Researcher: The target is a ribosomal protein S18 acetylase RimI-like enzyme from Streptomyces: MIRTAMPADLDAIVRLHTEARATYYRGHLPEEEYAGPEEAARSRAGWERAIDRDGATVLCAERDGVLAGIAAHAVRDGVMHLSQLHVAPARWREGIGTELHAACVAAWQRDGVADACLEVFIHNTRAQSFYVSHGWAPDPAHPRAGTHLVLRLAVPVAPHPPR

The starting minibinder is: STAARIRAVLDPSFDRWIDKYFAGAFTAEDRREVLADLRESVEASDLSPEEAAALRRILDEAEAESERFSDVTQLFSFIYRRARKLQ

Structure prediction before any mutation:
């Protein structure tokens, strides 16, 4: 089940986010930079604000009443960003990422969003493969932003116009 | 305390930038923008000269290490970690 995140989800979201990030940062960044107490505090504040503010959407994927995945998207400088998409490592290969992604695309279609972008860590090859398989491609103008690849999606037209 | 007073300068900046950059790319230009804004906040603050110098030193270190910060939270956590060690 996909649903909008609520303040009560915050602890579980932060735990899942840290767990997911560790799978691709370990061995590439010092641990304190993705899992240390201060990074956890800064990330918690970011999630809390994203849950509470207008213009940001945070989604939860639940399985058997347990948080199994999270996604976030928001407009920044006139461009839609898929800013977060994570699945609990123990729940990989259950279609949760695809379900979260489809929910994001459906929301974009309803809102008339034509294009979206994202950034993915250069060493996160699992996520890169996932996004390519879902129609994302390198941004031809700016394919790289520091340690991240920049990808874009032309949002598919819905089979029936929303409304 | 010094750490508490410096945190009072940092918190409004973090609140301002987290909304913008938590949801997207955090480039070298973005890092420069955030650091420049923080330097302006130091100069507009009521920090003592010693407190302001301590925070400027932390911002200098953050700028020197800036290529490591691919997320806005990583930049701020670097700064907050160092500010917390001040007494």
């Amino acid at each position: 089940m996909i649903r909008t995140a609520m303040p009560a989800d915050l602890d579980a979201i932060v735990r899942l986010h840290t767990e997911a990030r560790a799978t691709y940062y370990r061995g590439h960044l010092p641990e304190e930079e993705y899992a240390g107490p201060e990074e956890a505090a800064r990330s918690r504040a970011g999630w809390e604000r994203a849950i509470d503010r207008d213009g940001a959407t945070v989604l939860c994927a639940e399985r058997d009443g347990v948080l199994a995945g999270i996604a976030a998207h928001a407009v920044r400088d006139g461009v839609m960003h898929l800013s977060q998409l994570h699945v609990a490592p123990a729940r990989w290969r259950e279609g949760i990422g695809t379900e979260l992604h489809a929910a994001c695309v459906a929301a974009w279609q309803r809102d008339g969003v034509a294009d979206a972008c994202l950034e993915v860590f250069i060493h996160n090859t699992r996520a890169q493969s996932f996004y390519v398989s879902h129609g994302w491609a390198p941004d031809p103008a700016h394919p790289r932003a520091g340690t991240h690849l920049v990808l874009r999606l032309a949002v598919p037209v819905a089979p029936h116009p929303p409304r | 305390s010094t750490a508490a007073r410096i945190r009072a300068v940092l918190d409004p900046s973090f609140d301002r930038w987290i909304d913008k950059y938590f949801a997207g790319a955090f480039t070298a230009e973005d890092r420069r923008e955030v650091l420049a804004d923080l330097r302006e906040s130091v100069e507009a603050s009521d920090l003592s000269p010693e407190e302001a110098a301590a925070l400027r030193r932390i911002l200098d270190e953050a700028e020197a290490e800036s290529e490591r910060f691919s997320d806005v939270t990583q930049l701020f956590s670097f700064i907050y970690r160092r500010a917390r060690k001040l007494q």

How does it sit?

Modeller: All structures and binding effects here are predictions, not measurements. On binder helix 1, Asp15 and Asp19 pair with target Arg49, and Asp19 also with target Arg53. In the following loop, Phe22 rests against target Gly46 and Trp47. Binder helix 4 runs along the target's Glu32, Glu38, Glu39 and Arg42.

Researcher: What happens with the binder mutations Asp15 to Asn, Thr73 to Ser and Arg81 to Ser?

Modeller: This mutant is predicted to bind far worse. Asp15 and Arg81 formed salt bridges with target Arg49 and Glu32, and Thr73 hydrogen-bonded to target Glu39. Losing the charges may matter, but the mutant cannot be placed reliably.

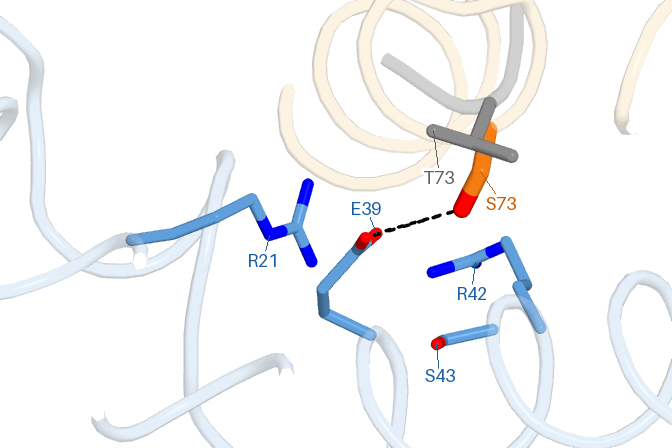
Thr73 to Ser, old side chain gray and new orange, with target Arg21, Glu39, Arg42 and Ser43 in blue. Here and below, any dashes link polar atoms that lie close in one sampled model; the description keeps to bonds found in a majority of the models.

Researcher: And Gln74 to Ser, Arg81 to Ser and Ala83 to Val, on helix 4?

Modeller: Predicted binding is again far worse, with no dependable placement. Gln74 had a backbone hydrogen bond with target Glu39, while Ala83 had no lasting contact. Both mutants remove Arg81, which suggests its importance without isolating it.

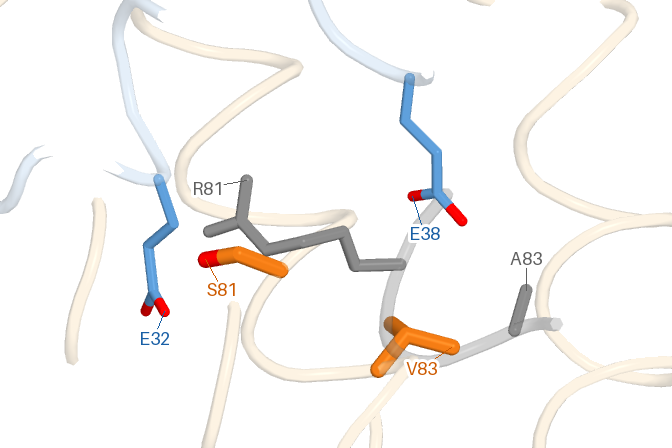
Arg81 to Ser and Ala83 to Val, with target Glu32 and Glu38.

Researcher: What about Phe14 to Ile with Arg68 to Tyr?

Modeller: The pair is predicted to bind much worse. Phe14 lay against target Arg42 and Ala45, and Arg68, on helix 3, paired with target Glu33. The ring or the charge may be missed, though the new arrangement is uncertain.

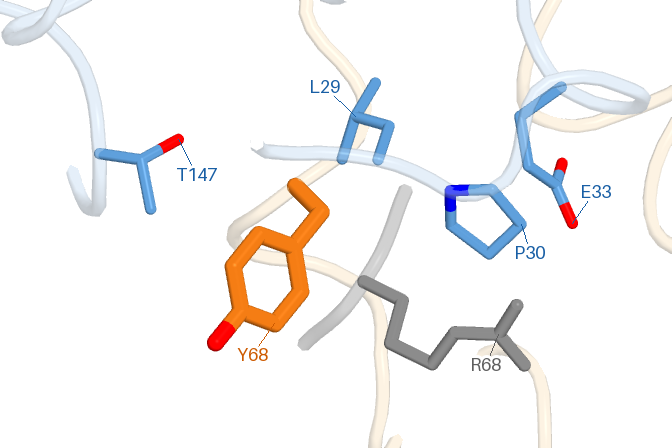
Arg68 to Tyr, with target Leu29, Pro30 and Glu33.

Researcher: Gly24 to Ile and Arg81 to Phe?

Modeller: These are predicted to bind worse, so the start remains the incumbent. In the loop, Ile24 gains contact with target Arg53 and Arg76. Phe81 still touches target Glu32 but cannot form a salt bridge, and helix 4 loses some packing against target Glu38 and Glu39.

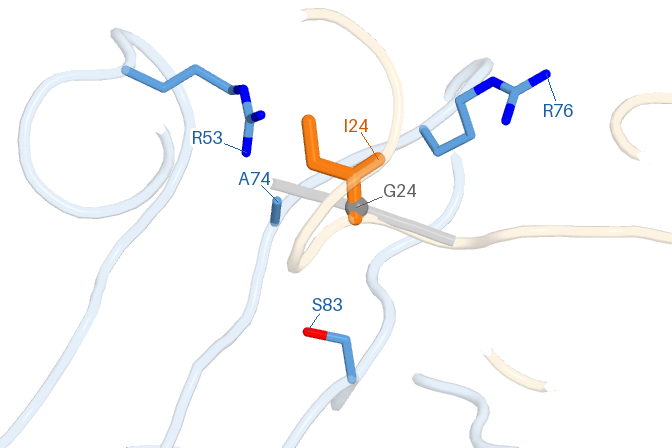
Gly24 to Ile, old binder overlaid on the new pose, with target Arg53 and Arg76.

Researcher: How do Arg32 to Ala and Gln74 to Met fare?

Modeller: The mutant is predicted to bind better and becomes the incumbent. Met74 keeps the backbone hydrogen bond and reaches target Tyr25, Leu29 and Tyr34, plausible partners for a flexible, nonpolar side chain. Binder position 32, on helix 2, has no stable contact either way, but its contribution is not separated.

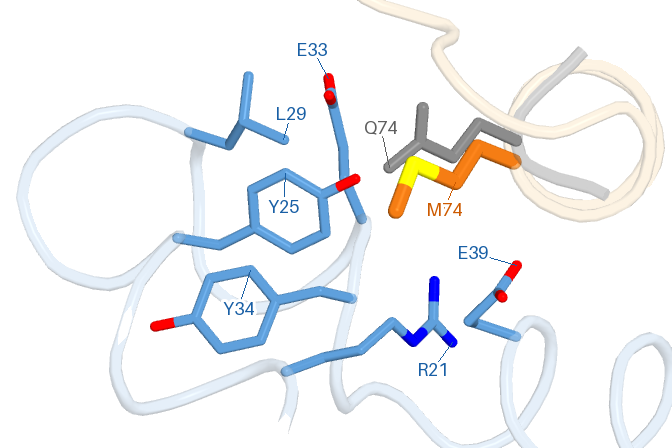
Gln74 to Met, with target Tyr25, Leu29, Tyr34 and Glu39.

Researcher: Phe69 to Asn with Tyr80 to Glu?

Modeller: Predicted binding is better, and both carry forward. Tyr80 simply leaned on target Glu38 and Arg42, whereas Glu80 forms a salt bridge with that arginine, as binder Asp11 now does too. Charge pairing is a likely explanation. Loop position 69 loses only a glancing contact.

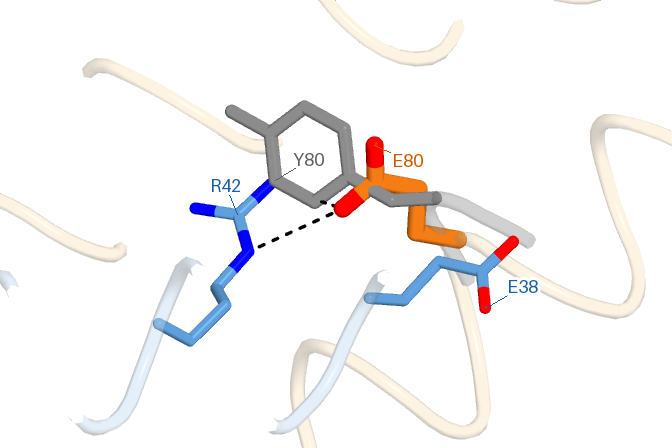
Tyr80 to Glu, with target Glu38 and Arg42.

Researcher: What of Ile18 to Val, Ala23 to Pro and Ala25 to Pro?

Modeller: Together they are predicted to bind better, giving a new incumbent. Pro23 settles against target Trp47 and Gln84, its backbone hydrogen bond moving from target Ser83 to Gln84. Pro25 rests on target Arg76 and His81, and Val18 keeps target Arg49 but leaves Gly46. The prolines may stiffen the loop in a suitable shape.

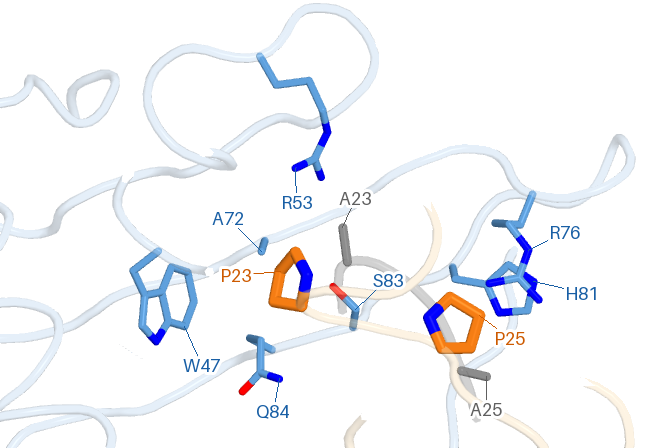
Ala23 to Pro and Ala25 to Pro, with target Trp47, Arg76, His81 and Gln84.

Researcher: Phe22 to Ser and Phe76 to Asp?

Modeller: That mutant is predicted to bind far worse. Asp76, on helix 4, adds a salt bridge with target Arg42, but Ser22 only grazes the target. Losing the ring against target Gly46 and Trp47 may outweigh the new pairing.

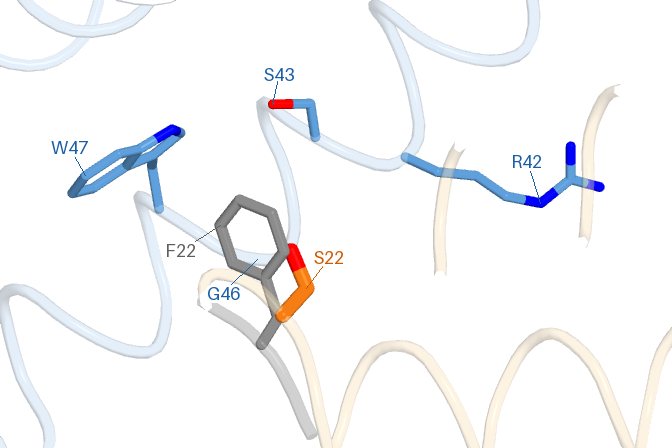
Phe22 to Ser, with target Gly46 and Trp47.

Researcher: And Asp19 to Trp with Ser77 to Lys?

Modeller: Much worse binding is predicted, without a trustworthy arrangement. Tryptophan cannot replace Asp19's salt bridges to target Arg49 and Arg53. Ser77 hydrogen-bonded to target Glu39, where lysine may be too long despite its complementary charge.

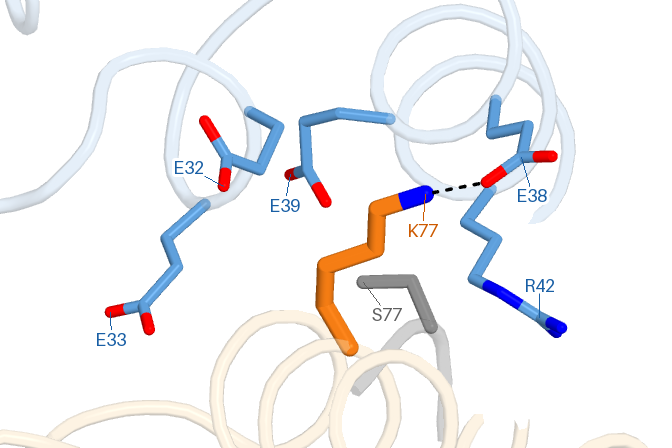
Ser77 to Lys, with target Glu38 and Glu39.

Researcher: Val18 back to Ile, with Phe76 to Leu?

Modeller: This is predicted to bind worse. Position 18 shifts from target Arg49 to Arg42, while Leu76 loses the hold phenylalanine had on that same Arg42. Binder Asp19 also loses its bridge to target Arg53, suggesting that conservative mutations can unsettle neighbours.

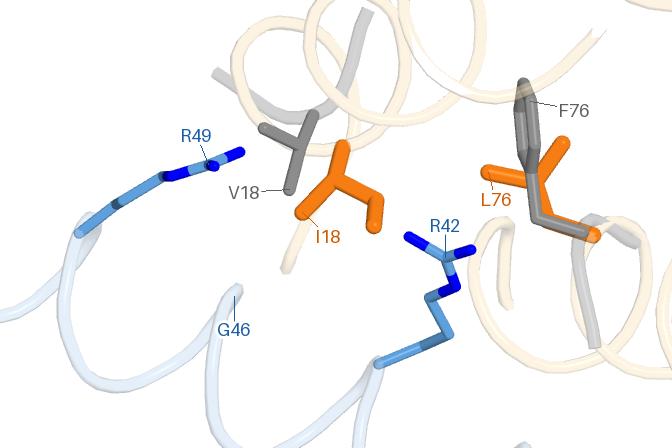
Val18 to Ile and Phe76 to Leu, with target Arg42, Gly46 and Arg49.

Researcher: What do Asp15 to Glu and Pro23 to Gln do?

Modeller: They make predicted binding worse. Either acid at position 15 only brushes target Arg49. Gln23 trades proline's contacts with target Trp47 and Gln84 for Ala50 and Ser83, and binder Asp19 and Phe22 each lose a bond to target Arg53, perhaps because the loop sits differently.

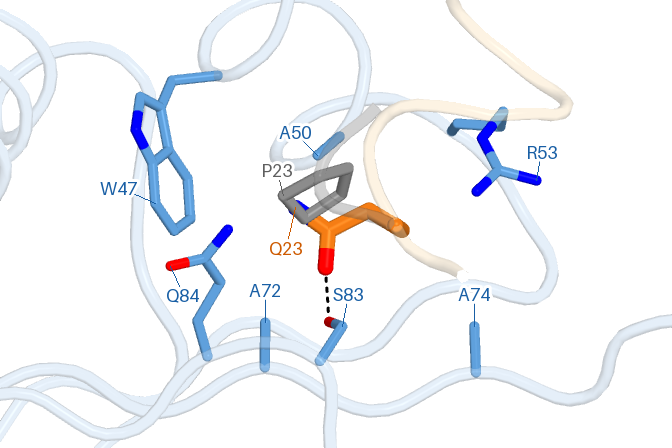
Pro23 to Gln, with target Trp47, Ala50, Ser83 and Gln84.

Researcher: Ser70 to Glu and Arg84 to Lys?

Modeller: The mutant is predicted to bind about as well, so the incumbent stays. In its loop, Glu70 keeps the hydrogen bond to target Tyr25 and adds one to His148. Lys84 preserves helix 4's salt bridge with target Glu38. The extra contacts bring no evident gain.

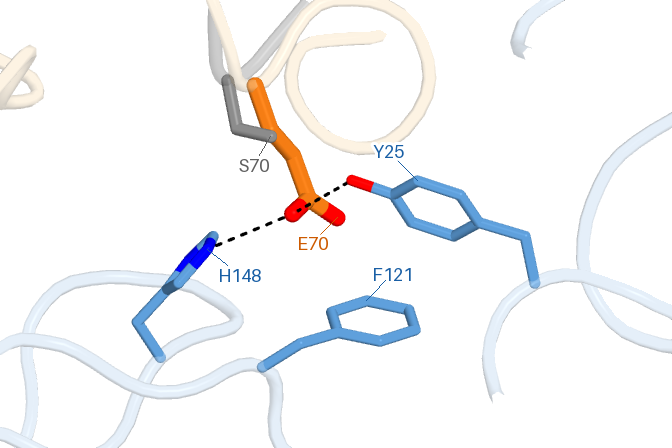
Ser70 to Glu, with target Tyr25, Phe121 and His148.

Researcher: How about Phe14 to Trp and Ser77 to Arg?

Modeller: Binding is predicted to be far worse. Trp14 still meets target Arg42, and Arg77 gains a salt bridge with target Glu38 but loses serine's hydrogen bond to Glu39. As with lysine, position 77 may lack room, though neither was changed alone.

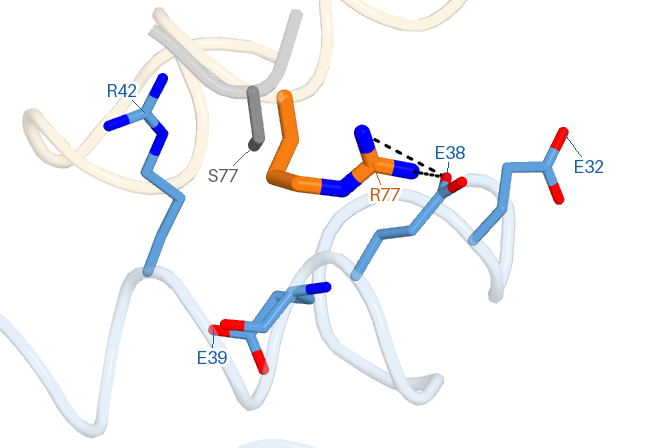
Ser77 to Arg, with target Glu38 and Glu39.

Researcher: Tyr21 to Asn with Arg81 to His?

Modeller: This pair is predicted to bind much worse. On helix 1, Asn21 scarcely reaches target Arg76, where the tyrosine rested. His81, shorter and mostly neutral, stays against target Glu32 without the salt bridge. Either loss could matter.

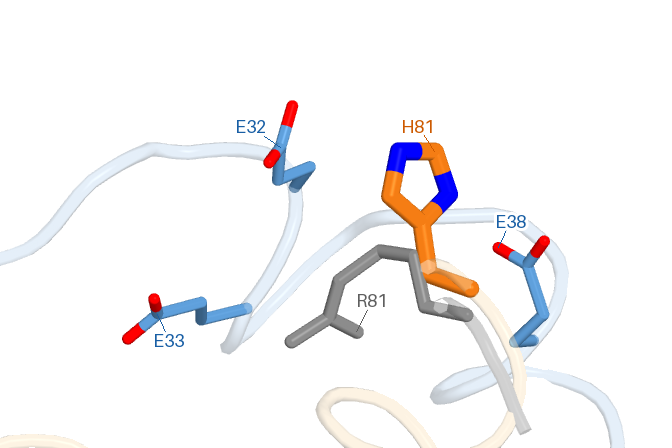
Arg81 to His, with target Glu32, Glu33 and Glu38.

Researcher: Ala54 to Leu, Leu75 to Met and Phe76 to Gln?

Modeller: The prediction is far worse binding. Positions 54 and 75 make no persistent target contact before or after, and Gln76 still touches target Arg42. Binder Phe14 and Val18 lose packing, but the mutated residues' contacts do not explain why.

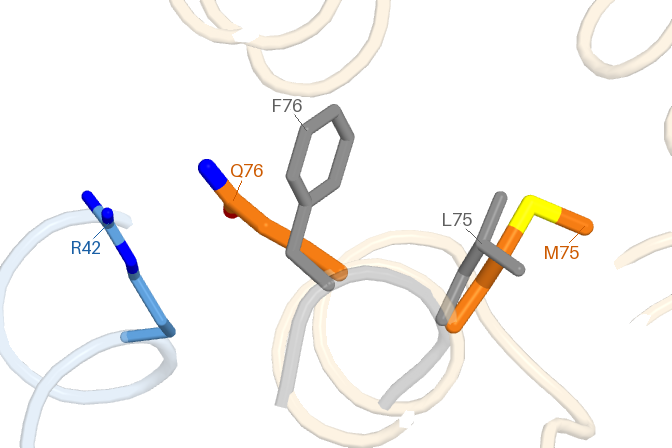
Phe76 to Gln and Leu75 to Met, with target Arg42.

Researcher: What about reverting Pro23 to Ala and Glu80 to Tyr?

Modeller: The mutant is predicted to bind far worse. Ala23 gives up target Trp47 and Gln84, and target Arg42 loses its bridges to binder positions 80 and 11. This supports the earlier explanations without separating them.

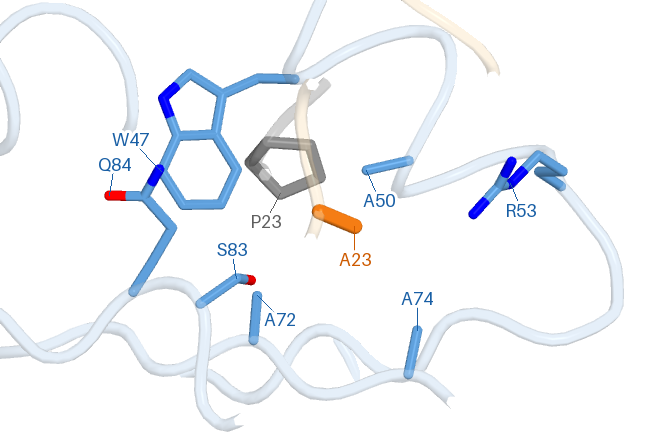
Pro23 to Ala, with target Trp47, Ser83 and Gln84.

Researcher: Asp11 to Ala, Phe22 to Ile and Arg68 to Asn?

Modeller: These are predicted to bind much worse. Ala11 and Asn68 forfeit salt bridges with target Arg42 and Glu33. Ile22 keeps target Gly46 but misses Trp47, so being nonpolar may not suffice there.

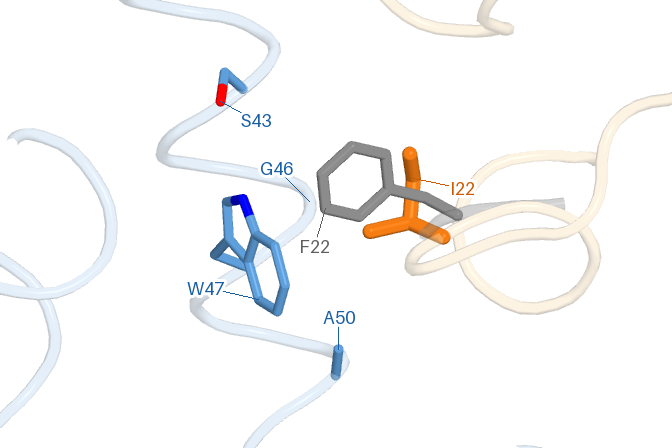
Phe22 to Ile, with target Gly46 and Trp47.

Researcher: And Arg68 to Gly with Glu80 to Asp?

Modeller: Predicted binding is essentially unchanged, and the incumbent stays. Asp80 still pairs with target Arg42. Gly68 loses the bridge to target Glu33, and binder Arg81 swaps its bridge with target Glu32 for a hydrogen bond to that residue's backbone, so neither bridge seems indispensable.

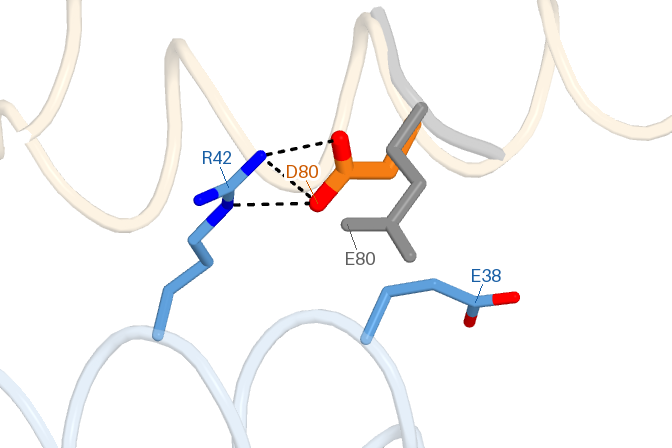
Glu80 to Asp, with target Glu38 and Arg42.

Researcher: Which design is best overall?

Modeller: The incumbent, carrying Ile18 to Val, Ala23 to Pro, Ala25 to Pro, Arg32 to Ala, Phe69 to Asn, Gln74 to Met and Tyr80 to Glu. It is predicted to bind far better than the start, with a confidently modelled interface. Its sequence is: STAARIRAVLDPSFDRWVDKYFPGPFTAEDRAEVLADLRESVEASDLSPEEAAALRRILDEAEAESERNSDVTMLFSFIERRARKLQ

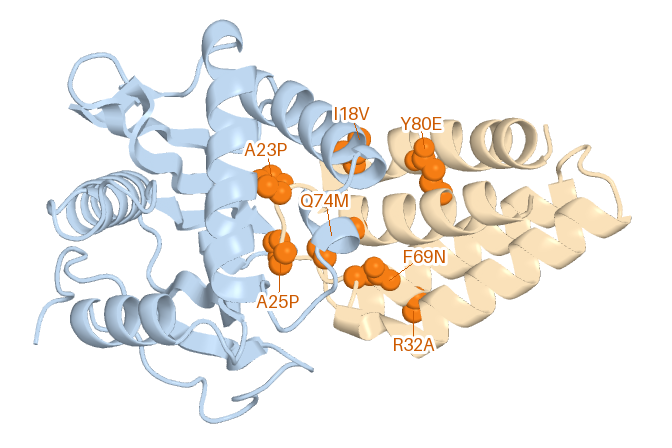
The final complex, target pale blue and binder pale orange, with side chains that differ from the start as orange spheres.

Researcher: What does this target want from a binder?

Modeller: Mutations came in groups, so individual preferences are inferred. The predictions favor acids facing the target's arginines: binder Asp11 and Glu or Asp at 80 for Arg42, and binder Asp19 for Arg49 and Arg53. They favor binder Phe22 and Pro23 against target Trp47, binder Tyr21 and Pro25 against target Arg76, and binder Phe14 and Phe76 beside target Arg42. Along helix 4, they favor nonpolar Met74 near target Tyr25, small, polar Ser77 at target Glu39, and positive side chains at 81 and 84 facing target Glu32 and Glu38.

They disfavor removing those rings, placing long basic residues at 77, or neutralizing binder Asp11, Asp19, Glu80 or Arg81. A new salt bridge does not reliably improve predicted binding when existing packing or hydrogen bonds are lost alongside it.